# A minibinder across the strands and helices of a DUF4440 protein

The surface covered by this 81-residue minibinder belonged to a DUF4440 domain-containing protein from Pseudonocardiaceae. It took in exposed strands, their adjoining loops and a neighbouring helix. All structures here were predicted, and every verdict on binding was computed from them rather than measured.

Target sequence: MLVIAGCDEMPDRDGHDSDVQAPTSSELTTRTEQNDRAAVIEAYDRFWARTHEVPHEPESEWEESMAQVAVDPQLSTTLQGMRFQHEDGVTSYGHVRSRVSEVEIDADEAVVVDCQDASESGQADLDTGERKTVGVERNPIRARMERDTGDGRWKVAEITYPGGEC

Starting binder: QEKEKYSYVFRYEKDGETKYLVIDIEKDGDLETEKLSVLDPEEFEKLKPDKSTPTLSEPQVQQILASNHPAFSKLLKKFLN

Structure prediction before any mutation:
Amino acid sequence: MLVIAGCDEMPDRDGHDSDVQAPTSSELTTRTEQNDRAAVIEAYDRFWARTHEVPHEPESEWEESMAQVAVDPQLSTTLQGMRFQHEDGVTSYGHVRSRVSEVEIDADEAVVVDCQDASESGQADLDTGERKTVGVERNPIRARMERDTGDGRWKVAEITYPGGEC
Amino acid sequence: QEKEKYSYVFRYEKDGETKYLVIDIEKDGDLETEKLSVLDPEEFEKLKPDKSTPTLSEPQVQQILASNHPAFSKLLKKFLN
Repeated sequence: MLVIAGCDEMPDRDGHDSDVQAPTSSELTTRTEQNDRAAVIEAYDRFWARTHEVPHEPESEWEESMAQVAVDPQLSTTLQGMRFQHEDGVTSYGHVRSRVSEVEIDADEAVVVDCQDASESGQADLDTGERKTVGVERNPIRARMERDTGDGRWKVAEITYPGGEC
Repeated sequence: QEKEKYSYVFRYEKDGETKYLVIDIEKDGDLETEKLSVLDPEEFEKLKPDKSTPTLSEPQVQQILASNHPAFSKLLKKFLN
């Protein structure tokens, strides 16, 4: 709001006199989106890495460990799956590699689309280590991500398997 | 000697929508390669299904989906037996 008090000169909102200028709204939005995108992908990759590591930790630590990378419903689903596998006498081996093709972010939610390489992972006998299964090299995955209000970290909220080819 | 290919297919309901859990299996000797998919009815019809599809509850499906590991056939047998 400009105020004129008996003088013809009005102060303008003019940044010409400053050599230092704050980034524009567009520039700040772009940098924030790039930072958020990287954080989402990192959290997505960490979820998969932990699903192959946590089953080898003491079971009393599983919930705390997985809560660092997942929220419900995925947290509860993954924990139950790990318990179910151990009851069947199997465990995970190897690792997966992501090939993320899309990340869409809307506030504290995001969607990741991945053509995952699971060909170096699978299930093995818990007692003998004999490998029983192996994953496919190109596995379409969609992940719904949420920023956890409790610690501000991105986490996996739901994994889905669209099928088809990628 | 020869690779075996087969699939398990189950119908379930999620949020009022019909979904299909498809588990594609290829056995090559002692090792199984498994791929898991969840399809909507339009996608499922492209597979030209020729038999009725057994139903699982959503919680049963979520337990199968709990791991992105190809051993779902062992987990599935627990629910079918």

The binder's third strand ran along target residues 131–136 and on to the target's Tyr161, while its second and third helices faced the target helix bearing Thr77 and Phe84. Each round was compared with the baseline, the best design up to that point.

## The binder's first and second helices

In round 1, E43M brought a loss in predicted affinity. Neither glutamate nor methionine held a steady target contact from this first-helix position. Elsewhere, binder Asn68 gained a hydrogen bond to target Gln74 and binder Leu31 left target Arg131, but the contacts offered no clear explanation.

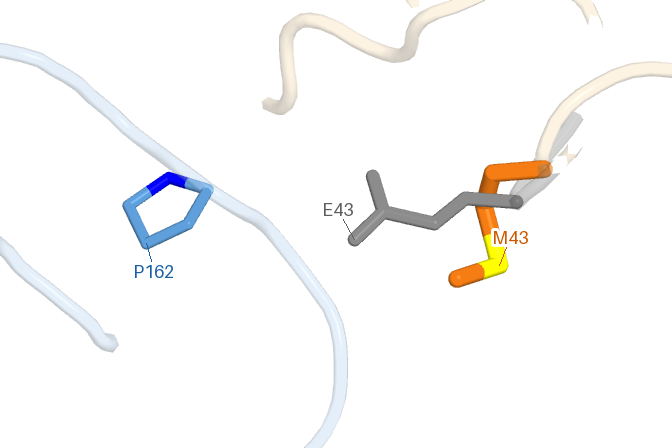
E43M near target Pro162, with the old side chain gray, the new one orange and target residues blue. Only one of the repeated predictions is pictured each time, with dashes for its possible hydrogen bonds; the discussion ignores those that don't recur across predictions.

For L65D, in round 2, predicted affinity fell sharply. Leu65, in the binder's second helix, had rested against target Tyr161, and the variant could not be docked reliably. Burying a carboxylate against an aromatic ring costs hydration, a likely reason for the drop.

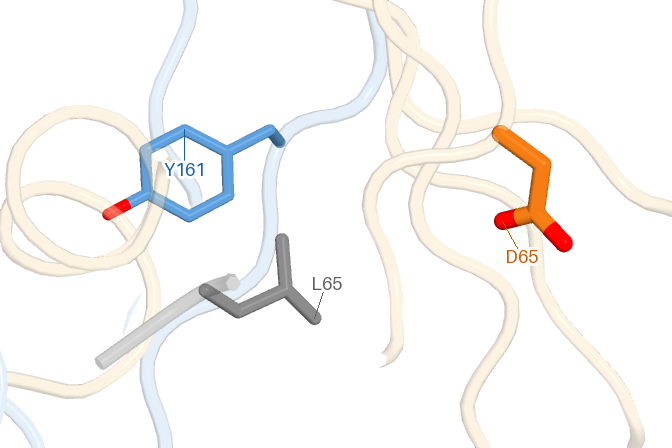
L65D beside target Tyr161, overlaid on the earlier pose.

Following A66L+F79L in round 3, the binder was expected to hold less tightly. Its Ala66 had sat against target Thr77, whereas its third-helix Phe79 had no lasting target contact. The variant's placement was uncertain. Crowding at Thr77 or a disturbed binder fold could each have been responsible.

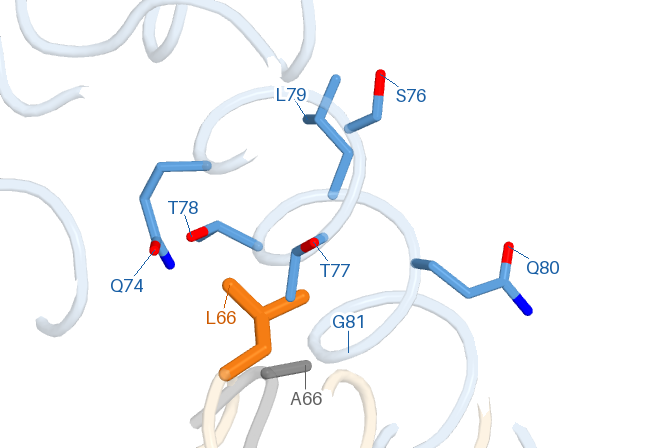
A66L near target Thr77 and Gly81, overlaid on the earlier pose.

## The strand pairing and the loop beside it

Round 4's V38T+Q63I+P70G variant was predicted to be a better binder and became the baseline. In the binder's third strand, Thr38 kept valine's backbone pairing with target Tyr161 and added a hydrogen bond to that backbone. In the second helix, Ile63 lay against target Gln80 and Phe84, where glutamine had only grazed Gln80. Loop residue Gly70 gave up proline's packing on target Gly122 and Thr133, while neighbouring binder His69 gained a backbone hydrogen bond to Thr133. Polar bonding, nonpolar burial and loop freedom may all have contributed.

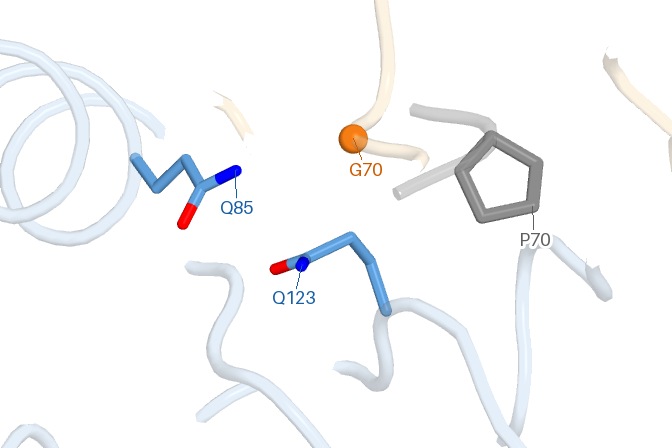
P70G near target Gln85 and Gln123, with the old binder overlaid on the new pose.

Round 5, E34Y, left predicted affinity about level, and the baseline stood. Tyrosine leaned on target Thr133 as glutamate had, but this strand position lost its backbone hydrogen bond to target Val134. The larger ring apparently offered no net advantage.

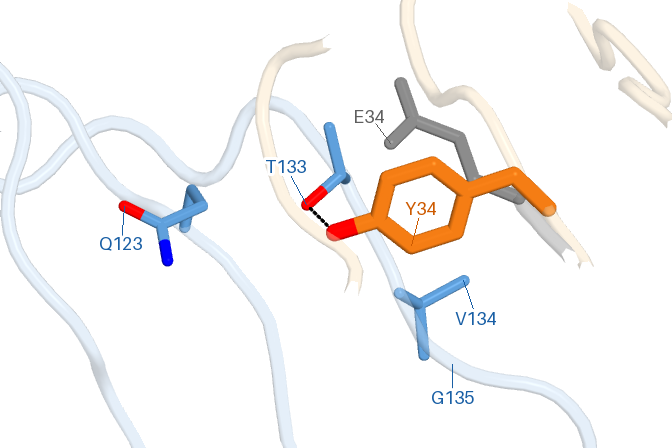
E34Y beside target Thr133 and Val134.

For N68M+G70T, in round 6, computed affinity dropped. Binder loop residue Asn68 had made a backbone hydrogen bond to target Gln123; methionine only brushed that residue and its surroundings. Thr70, like glycine, made slight contact, and binder Leu65 lost a backbone bond to target Tyr161. Either substitution may have shifted the loop.

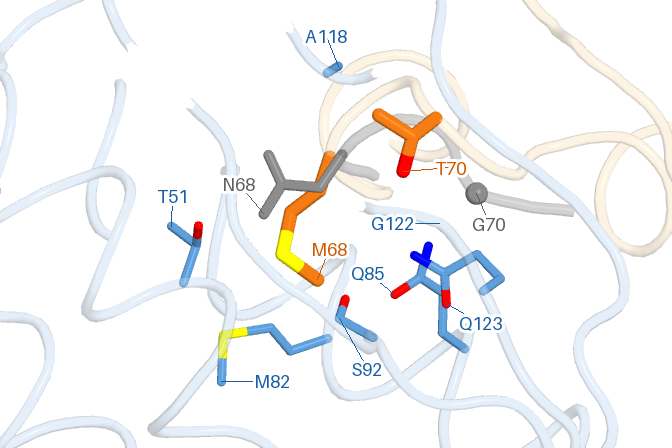
N68M+G70T near target Gln85, Ser92 and Gln123.

After D30M+L65V+G70V in round 7, weaker binding was predicted. Met30 removed a binder loop charge that had sat unfavourably near target Glu130. However, Val65 kept the packing on target Tyr161 without leucine's backbone hydrogen bond, and Val70 hardly reached the target. Any electrostatic relief was apparently outweighed.

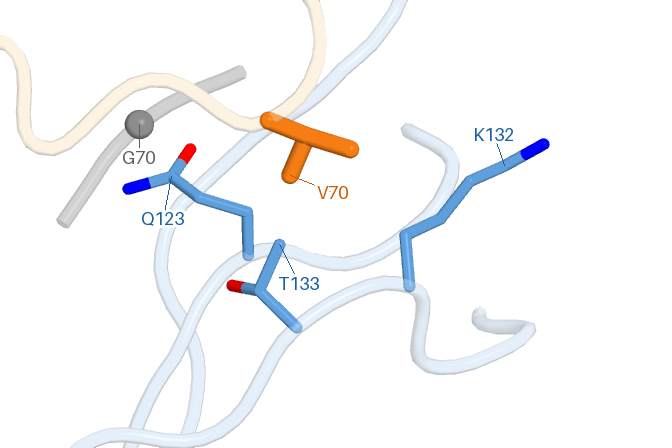
G70V near target Gln123 and Thr133, with the old binder overlaid on the new pose.

Round 8's Q62V+G70M variant was modelled as a poorer binder than the baseline. Second-helix Val62 settled against target Thr77, which glutamine had only skimmed, and Met70 reached target Gln85, Val90 and Gln123. Yet binder Thr33 and Glu34 lost their packing on target Val134 and Thr133, suggesting that the new contacts came at the strand's expense.

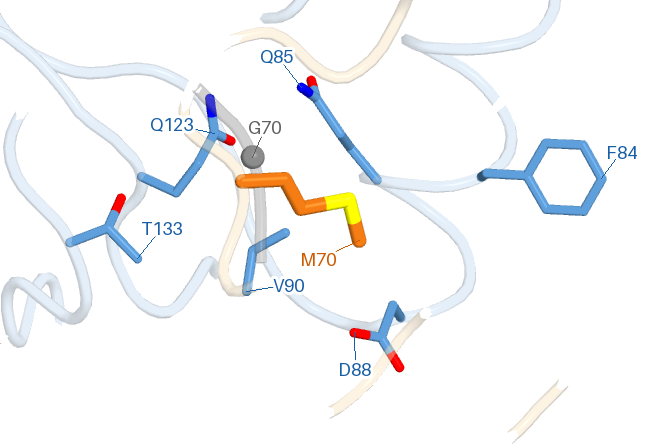
G70M among target Gln85, Val90 and Gln123.

## The third strand and the end of the second helix

In round 9, L36F+S67Q gave roughly unchanged predicted affinity and was not kept. The binder's Phe36 lay on target Tyr161, improving on leucine's glancing contact. At the end of the second helix, Gln67 retained serine's backbone bond to target Gln85 and added hydrogen bonds to Gln85 and the Gly81 backbone. Binder Thr33 and Glu34 again lost their packing, perhaps cancelling these gains.

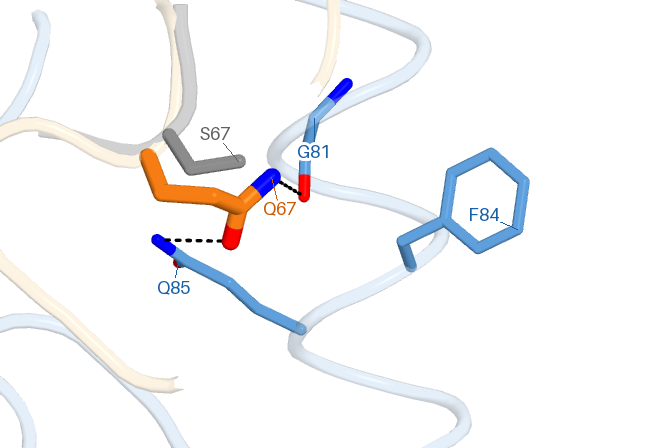
S67Q beside target Gly81, Phe84 and Gln85.

For T33I, in round 10, predicted affinity fell steeply, and no dependable binding mode emerged. Binder Thr33 had nestled against target Val134. Isoleucine keeps the branched shape but is larger and lacks the hydroxyl, so this strand position probably depended on threonine's size, its polarity or both.

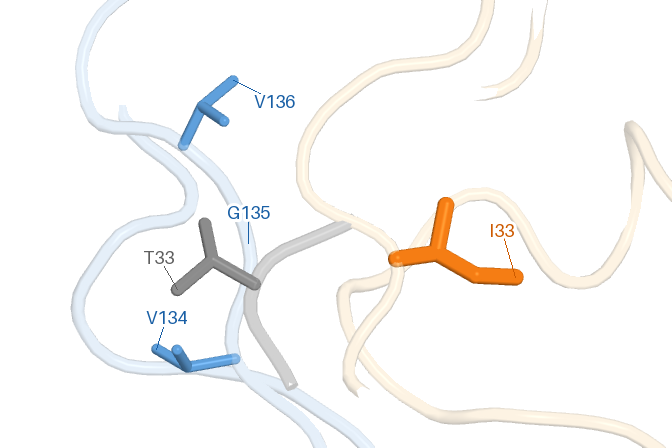
T33I beside target Val134, Gly135 and Val136, overlaid on the earlier pose.

Following E34P in round 11, tighter binding was predicted, and the variant became the baseline. Proline has no backbone NH, and it gave up glutamate's backbone bond to target Val134 along with close packing on Thr133. Meanwhile, binder Thr33 gained packing on target Val136 and binder Phe72 on target Thr133, although the salt bridge from binder Lys78 to target Glu87 disappeared. Since tyrosine had lost the same backbone bond without benefit, the gain plausibly came from proline restraining the strand in a suitable shape.

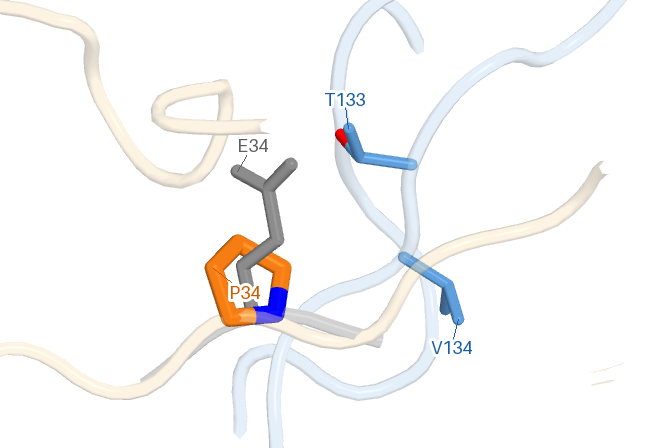
E34P beside target Thr133 and Val134.

Round 12's K35P+L65H variant was predicted to be a far worse binder, with no trustworthy placement. Binder Lys35 had lain along target Val136 and hydrogen-bonded to the Gly164 backbone, a reach proline cannot match. Histidine also put a polar ring where leucine had met target Tyr161. Either change could have been costly.

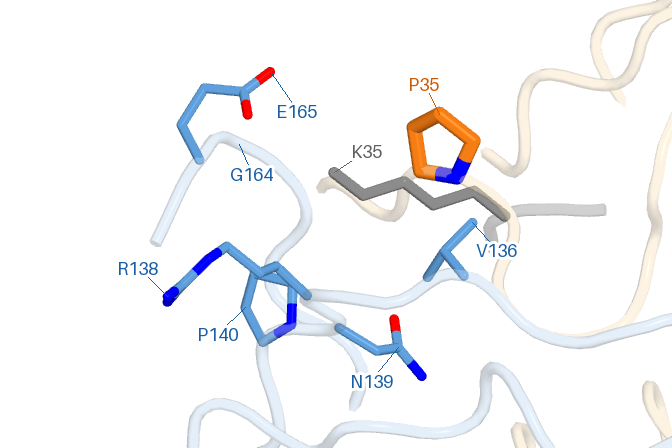
K35P near target Val136 and Gly164, overlaid on the earlier pose.

In round 13, L31N+T33A+K74R brought a large loss in predicted affinity and left the complex poorly defined. Binder Leu31 had covered target residues 131–134, and binder Thr33 had met target Val134 and Val136. Third-helix Lys74 had scarcely contacted target Asp88. Stripping nonpolar surface from the strand seemed the likelier cause, although the substitutions were not separated.

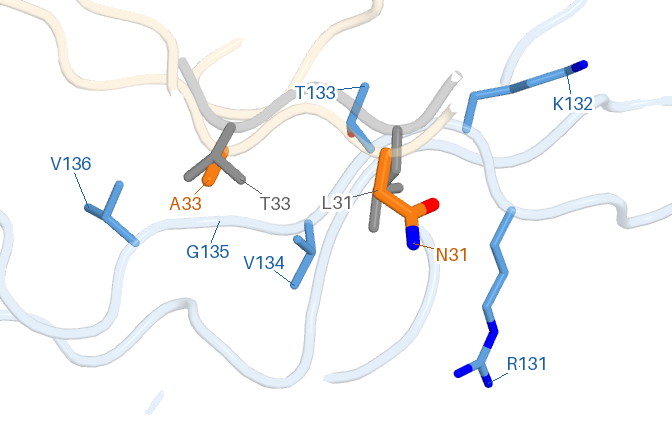
L31N+T33A along target Arg131 to Val136.

## The helix-to-loop junction and its flanks

For S67L+H69N, in round 14, predicted affinity rose, establishing a new baseline. Binder Leu67 traded serine's backbone bonds to target Gln85 and Gln123 for packing on target Gly81, Phe84 and Gln85. Binder Asn69 lost histidine's packing on target Ala118 and Gly135, but kept the backbone bond to Thr133 and added a side-chain bond to it. Leucine plausibly suited the space over a helical glycine, and asparagine the polar threonine; their shares remained unknown.

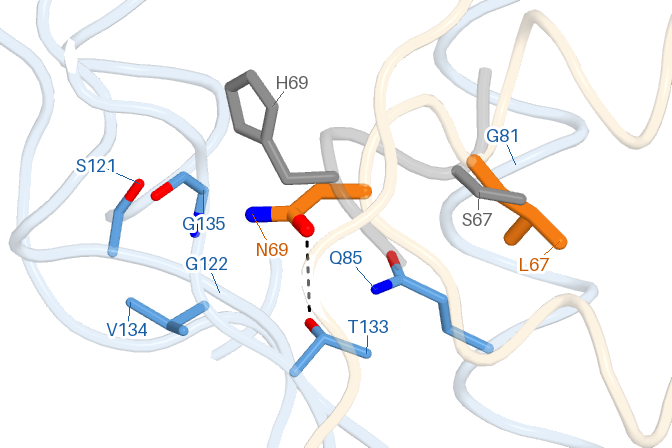
S67L+H69N near target Gly81, Gln85 and Thr133.

After A66I+A71G in round 15, the binder was expected to bind far less tightly. Its Ile66 extended alanine's contact with target Thr77 to Thr78, while loop residue Gly71, like alanine, lightly touched target Gln123 and Thr133. Binder Leu31 slipped off target Arg131. These modest changes did not account for so large a fall, though crowding or a slacker loop might have.

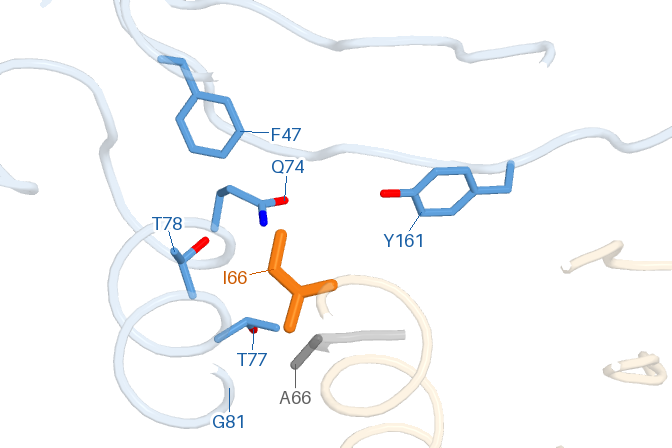
A66I near target Thr77 and Thr78.

Round 16's A71V variant was predicted to bind about as well as the baseline, which stayed. Valine reached from the binder's loop onto target Lys132 and Thr133, and binder Lys78 regained a salt bridge to target Asp88. There was evidently room for extra bulk, but little reward.

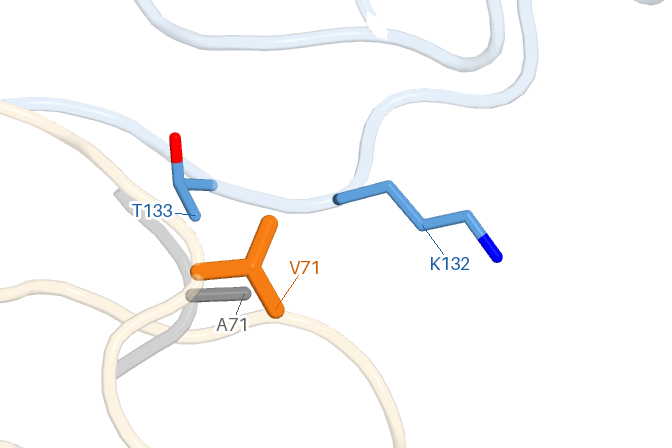
A71V beside target Lys132 and Thr133.

In round 17, L36M+T38Y+A66S lowered predicted affinity. Binder Met36 lost the packing that leucine now made on target Tyr161. Binder Tyr38 reached target Pro162 and still hydrogen-bonded to the Tyr161 backbone, but the backbone-to-backbone pairing was gone. Binder Ser66 loosened alanine's contact with target Thr77, and the salt bridge from binder Lys14 to target Glu158 vanished. Together, these changes suggested a loosened grip around Tyr161.

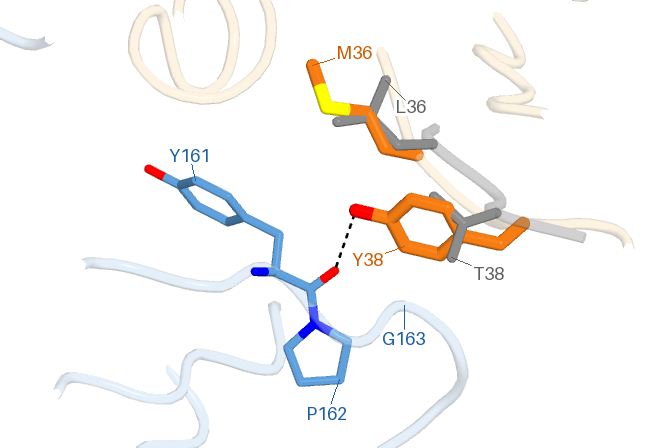
L36M+T38Y near target Tyr161, Pro162 and Gly163, with the old binder overlaid on the new pose.

## The interface as a whole

The best design came from round 14 and carried E34P+V38T+Q63I+S67L+H69N+P70G. It was predicted to bind far better than the starting design, with a confidently modelled interface.

Final binder: QEKEKYSYVFRYEKDGETKYLVIDIEKDGDLETPKLSTLDPEEFEKLKPDKSTPTLSEPQVQIILALNNGAFSKLLKKFLN

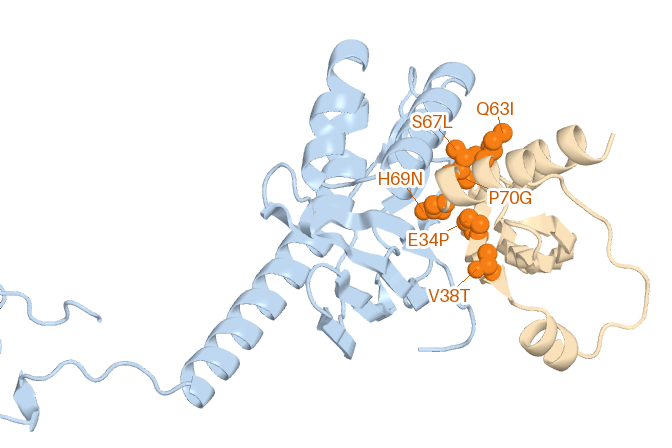
The final complex, with the target pale blue, the binder pale orange and side chains differing from the start as orange spheres.

The predictions favored a binder strand fitted closely to target residues 131–136, with nonpolar Leu31, backbone pairing from Glu32, threonine at 33 and proline at 34. Around target Tyr161, they favored binder Leu65, leucine or phenylalanine at 36, and a compact, hydrogen-bonding Thr38. Binder Lys35 and Lys14 supplied polar links to target Gly164 and Glu158. On the target helix, the preferred arrangement put nonpolar binder residues Ile63, Leu67 and Leu75 against Phe84, with small Ala66 against Thr77. In the binder's loop, it paired Asn69 with target Thr133 and kept asparagine at 68 and glycine at 70.

The clearest things to avoid were aspartate at binder position 65 and isoleucine at 33, each predicted to be very costly on its own. Replacing Ala66 or Gly70 also accompanied predicted losses every time, though always alongside other substitutions. Added contacts alone did not ensure better predicted binding, particularly when the strand's packing suffered.